# Fitting a nanobody to a nucleoside phosphorylase

A site built from strands and loops poses a double chemical problem: exposed backbone needs hydrogen-bond partners, while aromatic side chains need nonpolar cover, sometimes right beside a charge. Here a nanobody faces such a site on pyrimidine/purine nucleoside phosphorylase from Geobacter sulfurreducens. All structures and binding outcomes are computed predictions, with no experiments behind them.

Target: MSEFTNVTIIREANVYFDGGVVSRTVVFPDGTKKTLGIMQPGEYTFTTGAPEIMEILSGELDLKLPGSDAWNRVGGGESFDVPANSSFTMKVLSLTDYCCSFLG

Starting binder: EVQLVESGGGLVQPGRSLTLSCAASGFTVRKYGMGWYRQAPGKQRELVAAISRIGTIYADSVKGRFTISRDNAKNSIYLQMNSLRPEDTALYYCARLDSIDEPGAEVWGQGTQVTVSS

Co-folded model of the target and the binder:
Amino acid sequence: MSEFTNVTIIREANVYFDGGVVSRTVVFPDGTKKTLGIMQPGEYTFTTGAPEIMEILSGELDLKLPGSDAWNRVGGGESFDVPANSSFTMKVLSLTDYCCSFLG
Amino acid sequence: EVQLVESGGGLVQPGRSLTLSCAASGFTVRKYGMGWYRQAPGKQRELVAAISRIGTIYADSVKGRFTISRDNAKNSIYLQMNSLRPEDTALYYCARLDSIDEPGAEVWGQGTQVTVSS
């Protein structure tokens, strides 16, 4: 069982796609941020400012990155990186629990 | 104020081409990921194409037929739609994309209708 301790939780949720993706922001003592979120089945495209690591805690999705026709399956216990100033599309196949780390 | 205005939609015959335009105001398109979405009657809004500094993403159904591009001098994005099919009929929206870490960047236009019919 993993946990975050000694953190600040931003009380207002981040809501996307009319609730298809919802998260809360966690701020660590050193000022770094992560989000903990839930994605419902659906297809979602996001952009990035800074580099990000998406950890999939449970669930399954197909990922598409720029310049490729290919979808890559990502499941629970796996992660993927998205570079800065990019975008990515997720085809979420089942209810997905995730942690996103902001590397900037 | 931040605004996106689409134009260029219309009625066309199958196999023909259209170019959609999206003029942005209140922000610089170069700084953001941008995209085109479409919504057909009774269907969910779906991504057609996205563009960022790294590159482009296309929906499987339009790959090879549609091209997204950006003109930073005109603060605009475009969608070149070739080999149009009846199933491309939809209301097409220009959008500024959100980051999954920080909401509030999302902006939508009002849409431009594309109808592909003989």

Numbering runs sequentially along each chain and follows no antibody scheme. The starting binder is the first running best.

## The CDR3 acids

Trial 1. Would the D101E variant be preferred over the running best for engaging the target?

Result: No; neither is predicted to bind better, so Asp101 stays. The longer side chain reaches target Phe102, but its negative charge still lies near target Glu52, which may limit any benefit.

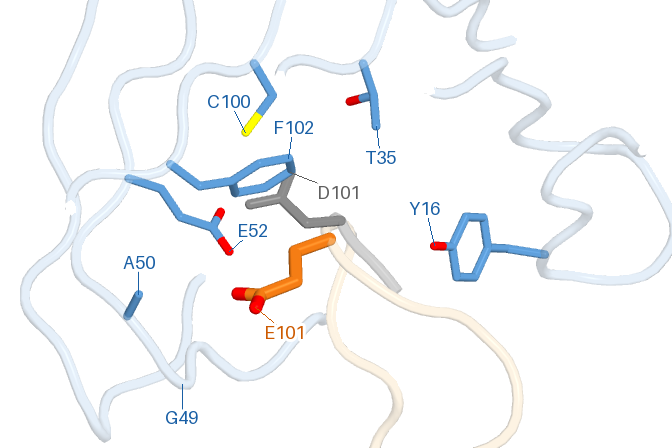
D101E near target Glu52 and Phe102, with the old side chain gray, the new one orange and target residues blue. In every panel, a dashed line is a polar contact in that particular model; only those that persist from model to model count as bonds in the text.

Trial 2. Does D98S compromise recognition of the target?

Result: No, predicted recognition is about the same, and Asp98 stays. Serine likewise rests against target Tyr16 and shares a backbone hydrogen bond with target Thr47, suggesting that neither contact needs a charge.

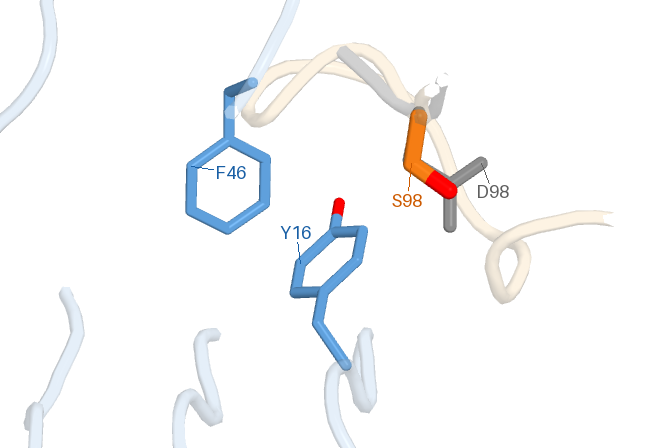
D98S beside target Tyr16 and Phe46.

## Side chains in CDR2 and CDR3

Trial 3. Is the binder worse after R53L than the running best is?

Result: Yes, it is predicted to bind far worse. In CDR2, Arg53 lies against target Asn85, and their backbones hydrogen-bond. The leucine variant cannot be placed reliably on the target, leaving the cause unclear.

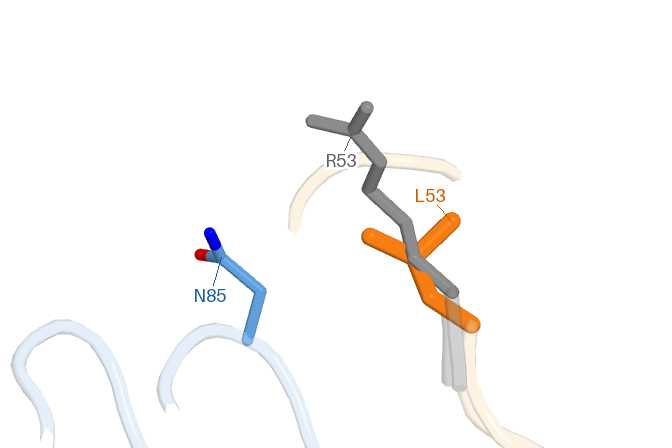
R53L beside target Asn85.

Trial 4. Weaker or stronger: the binder with R53N?

Result: Much weaker in the prediction, so Arg53 stays. Asparagine preserves the contacts with target Asn85, while CDR3 gains some contacts and loses others. These shifts do not clearly explain the drop.

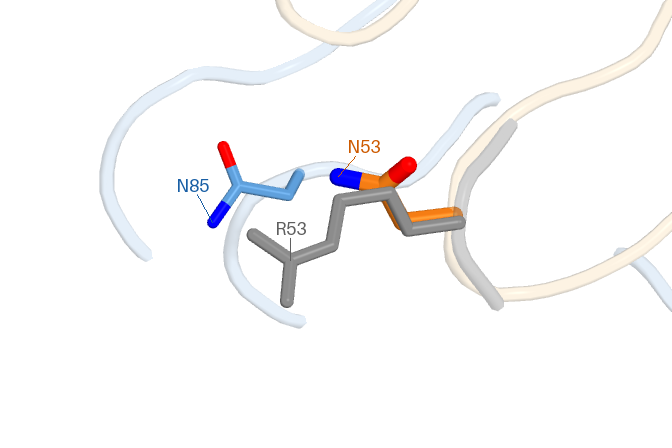
R53N beside target Asn85.

Trial 5. Claim: the D101P variant and the running best bind about equally. True or false?

Result: False; predicted binding is far worse. Binder Asp101 sits near the like charge of target Glu52, yet replacing it with proline yields no dependable complex. Since glutamate is tolerated, proline's constrained backbone or missing amide hydrogen may be responsible.

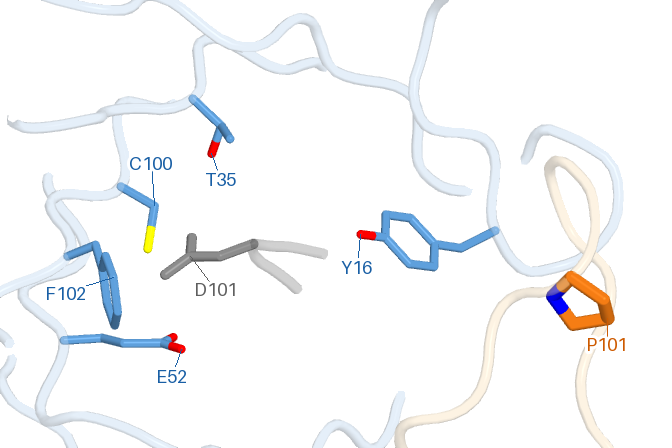
D101P laid onto the earlier pose, near target Glu52 and Phe102.

Trial 6. What is I54Y likely to do to binding?

Result: Likely diminish it greatly, by the prediction. Binder Ile54 nestles against target Pro66 and Ser86 and bonds to the backbone of target Asn85. The tyrosine variant finds no convincing placement, perhaps because its ring is too bulky.

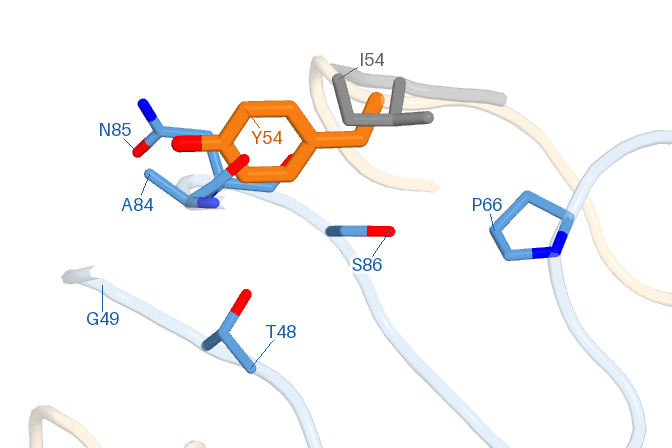
I54Y laid onto the earlier pose, near target Pro66, Asn85 and Ser86.

Trial 7. Would the I100L variant be preferred over the running best?

Result: Yes, it is predicted to bind better and becomes the running best. This CDR3 residue keeps its backbone bond to target Tyr16 and its contacts with target Phe46, Met54 and Phe88, while trading target Tyr98 for Phe102. Leucine branches farther from the backbone, which may suit this hydrophobic patch.

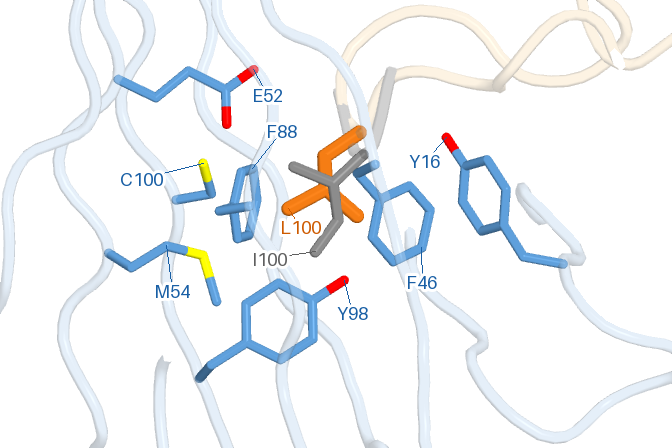
I100L among target Tyr16, Phe46, Met54 and Phe88.

Trial 8. Does I54Q compromise recognition of the target?

Result: No, predicted recognition improves, and the change is carried forward. Glutamine still meets target Pro66 and Ser86, adds Pro83, and hydrogen-bonds to the backbone of target Ala84. A flexible amide plausibly suits this loop surface. Binder Asp101 also no longer sits close to target Glu52, so the cause is uncertain.

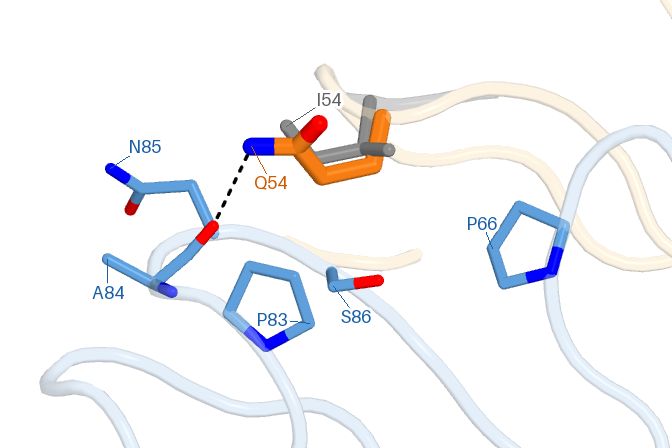
I54Q among target Pro66, Pro83, Ala84 and Ser86.

Trial 9. Is the binder worse after D98P than the running best is?

Result: No, modelled binding is about the same, so Asp98 stays. Proline keeps the backbone bond to target Thr47 and extends the packing from target Tyr16 to Phe17 and Phe46. However, binder Asp101 again approaches target Glu52, possibly offsetting the gain.

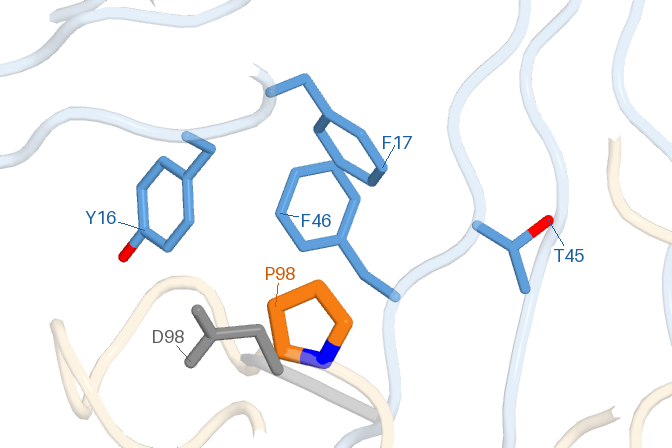
D98P beside target Tyr16, Phe17 and Phe46.

## CDR1 and its neighboring loops

Trial 10. Weaker or stronger: the binder with G33D?

Result: Far weaker, as computed. The backbone of Gly33 in CDR1 hydrogen-bonds to target Thr47. With aspartate no reliable complex emerges, suggesting little room for a side chain.

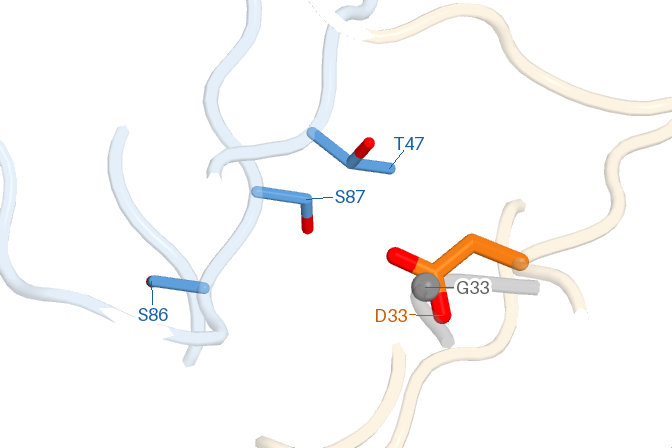
G33D near target Thr47, Ser86 and Ser87.

Trial 11. Claim: the Q54V variant and the running best bind about equally. True or false?

Result: True in the prediction, and Gln54 stays. Valine gives up target Pro83 and the bond to Ala84 but retains target Pro66, Asn85 and Ser86. Glutamine's extra hydrogen bond therefore seems dispensable.

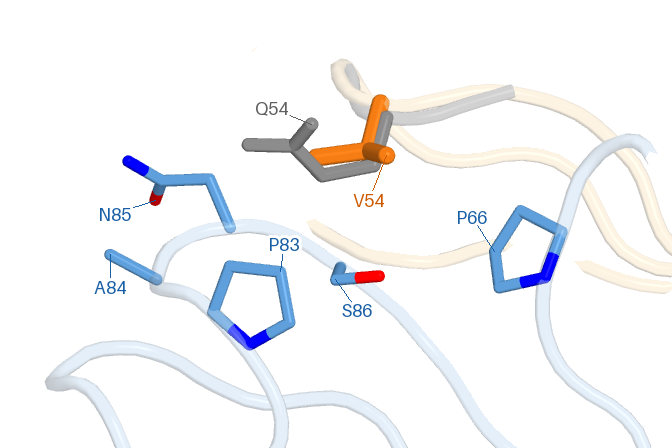
Q54V among target Pro66, Pro83, Ala84 and Ser86.

Trial 12. What is G33H likely to do to binding?

Result: It is expected to diminish binding sharply. Glycine allows a backbone bond to target Thr47, whereas the histidine variant has no trustworthy placement. Histidine and aspartate faring alike points to crowding more than charge.

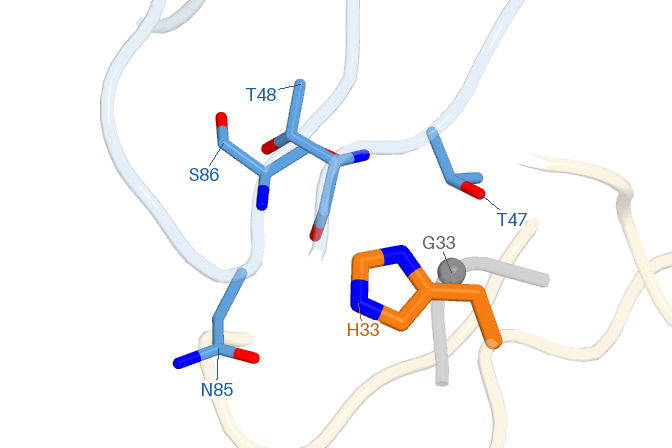
G33H near target Thr47, Thr48, Asn85 and Ser86.

Trial 13. Would a variant with G55A and L100I be preferred over the running best?

Result: No, the running best is predicted to bind far better. Binder Gly55 only grazes target Pro66, while binder Leu100 occupies the hydrophobic patch; the variant's position is uncertain. Restoring isoleucine probably costs something, given trial 7, but alanine's share cannot be separated.

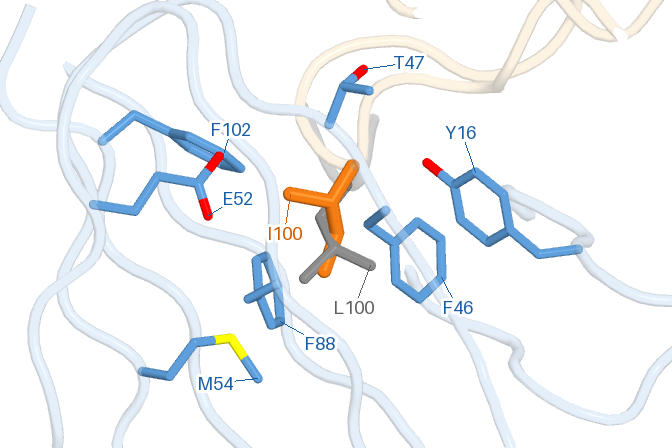
L100I among target Tyr16, Phe46, Met54 and Phe102.

Trial 14. Do G33R and S99G together compromise recognition?

Result: Yes, predicted recognition is severely compromised. The backbones of binder Gly33 and Ser99 bond to target Thr47 and Tyr16, respectively, and the variant settles into no clear arrangement. Crowding at binder position 33 would fit earlier trials, though S99G may also loosen CDR3.

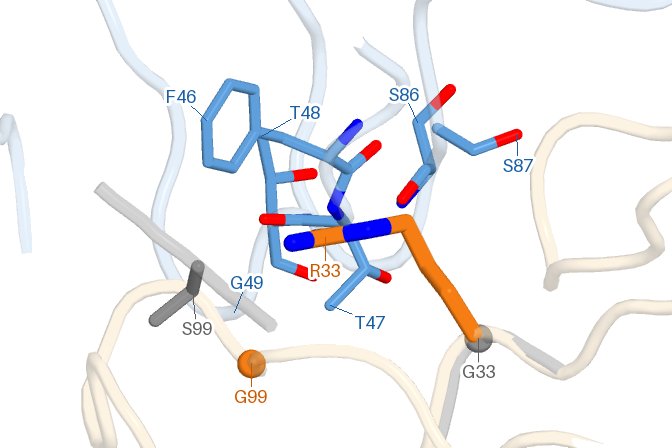
G33R and S99G laid onto the earlier pose, near target Phe46, Thr47 and Ser86.

## The target's aromatic patch and Asn85 edge

Trial 15. Is the binder worse after D98P and D101E than the running best is?

Result: No, it is predicted to bind better, and both changes are kept. Binder Pro98 adds packing against target Phe17 and Phe46. Binder Glu101 keeps touching target Phe102 and gains a hydrogen bond to the backbone of target Ala50, despite lying near target Glu52. Each change alone made little difference, so they may cooperate, although D101E was tried in an earlier design.

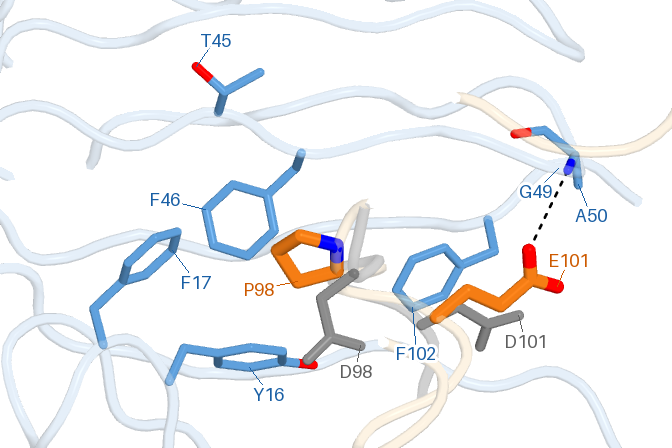
D98P and D101E near target Tyr16, Phe17, Phe46, Ala50 and Phe102.

Trial 16. Weaker or stronger: the binder with S52G and P98E?

Result: Much weaker in the model, so neither is kept. Binder Ser52 rests on target Ser86, whereas glycine merely brushes target Asn85. Binder Glu98 loses target Phe17 and Phe46, and binder Gln54 loses target Pro66, Pro83 and Ala84. Packing appears to suffer in both loops, so neither change can be singled out.

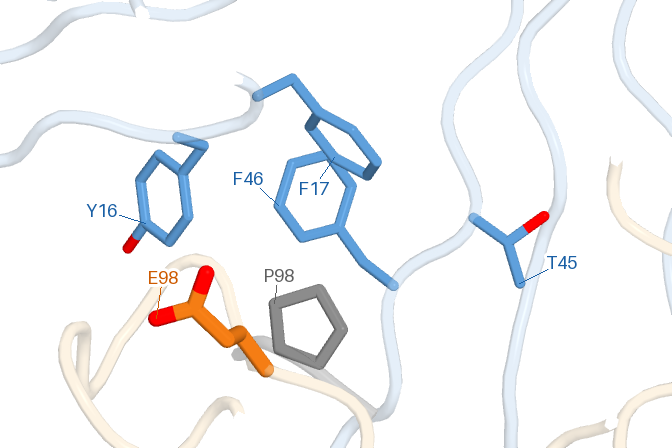
P98E beside target Tyr16, Phe17 and Phe46.

Trial 17. Claim: the present running best binds about equally with or without R53N. True or false?

Result: True, as predicted, and Arg53 stays. Asparagine again preserves the packing and backbone bond with target Asn85. The contrast with trial 4 suggests that its effect depends on the surrounding sequence, in a way these local contacts do not explain.

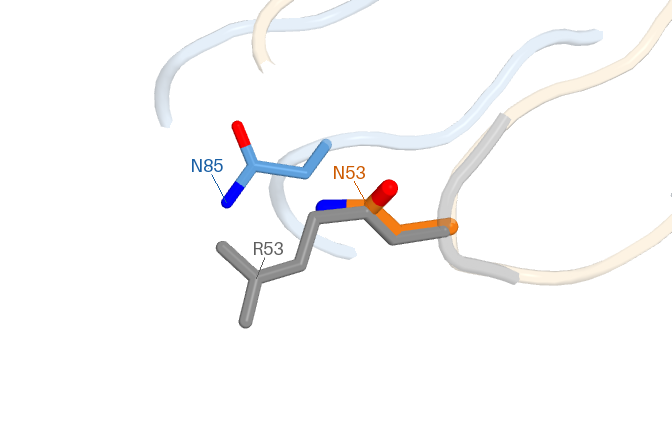
R53N next to target Asn85.

## The whole interface

The overall best carries I54Q, D98P, I100L and D101E, and is predicted to bind far better than the start.

Final binder: EVQLVESGGGLVQPGRSLTLSCAASGFTVRKYGMGWYRQAPGKQRELVAAISRQGTIYADSVKGRFTISRDNAKNSIYLQMNSLRPEDTALYYCARLPSLEEPGAEVWGQGTQVTVSS

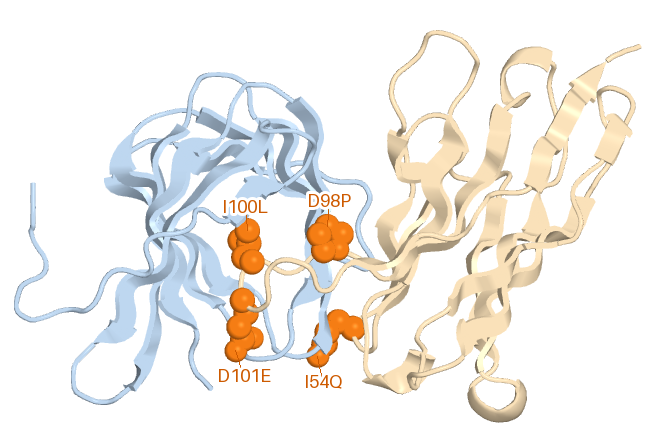
The final complex, with the target pale blue, the binder pale orange and side chains that differ from the start as orange spheres.

In CDR3, the predictions favor nonpolar cover for the target's aromatic patch: binder Leu100 against target Tyr16, Phe46, Met54 and Phe102, and binder Pro98 against target Tyr16, Phe17 and Phe46. That proline is favored together with binder Glu101, which reaches the backbone of target Ala50.

In CDR2, they favor glutamine or compact valine at position 54, against target Pro66 and Ser86. Arginine is the most dependable choice at binder position 53, with asparagine tolerated only in the later design. Binder Ile57 supplies further packing, and binder Asp60 and Lys63 form salt bridges with target Lys64 and Asp69, though no trial tests them.

The predictions also favor keeping binder Gly33, whose backbone meets target Thr47. They argue against leucine at binder position 53, tyrosine at 54 and proline at 101. Binder Ser52, Gly55 and Ser99 seem safest left alone, although each is changed only as part of a pair.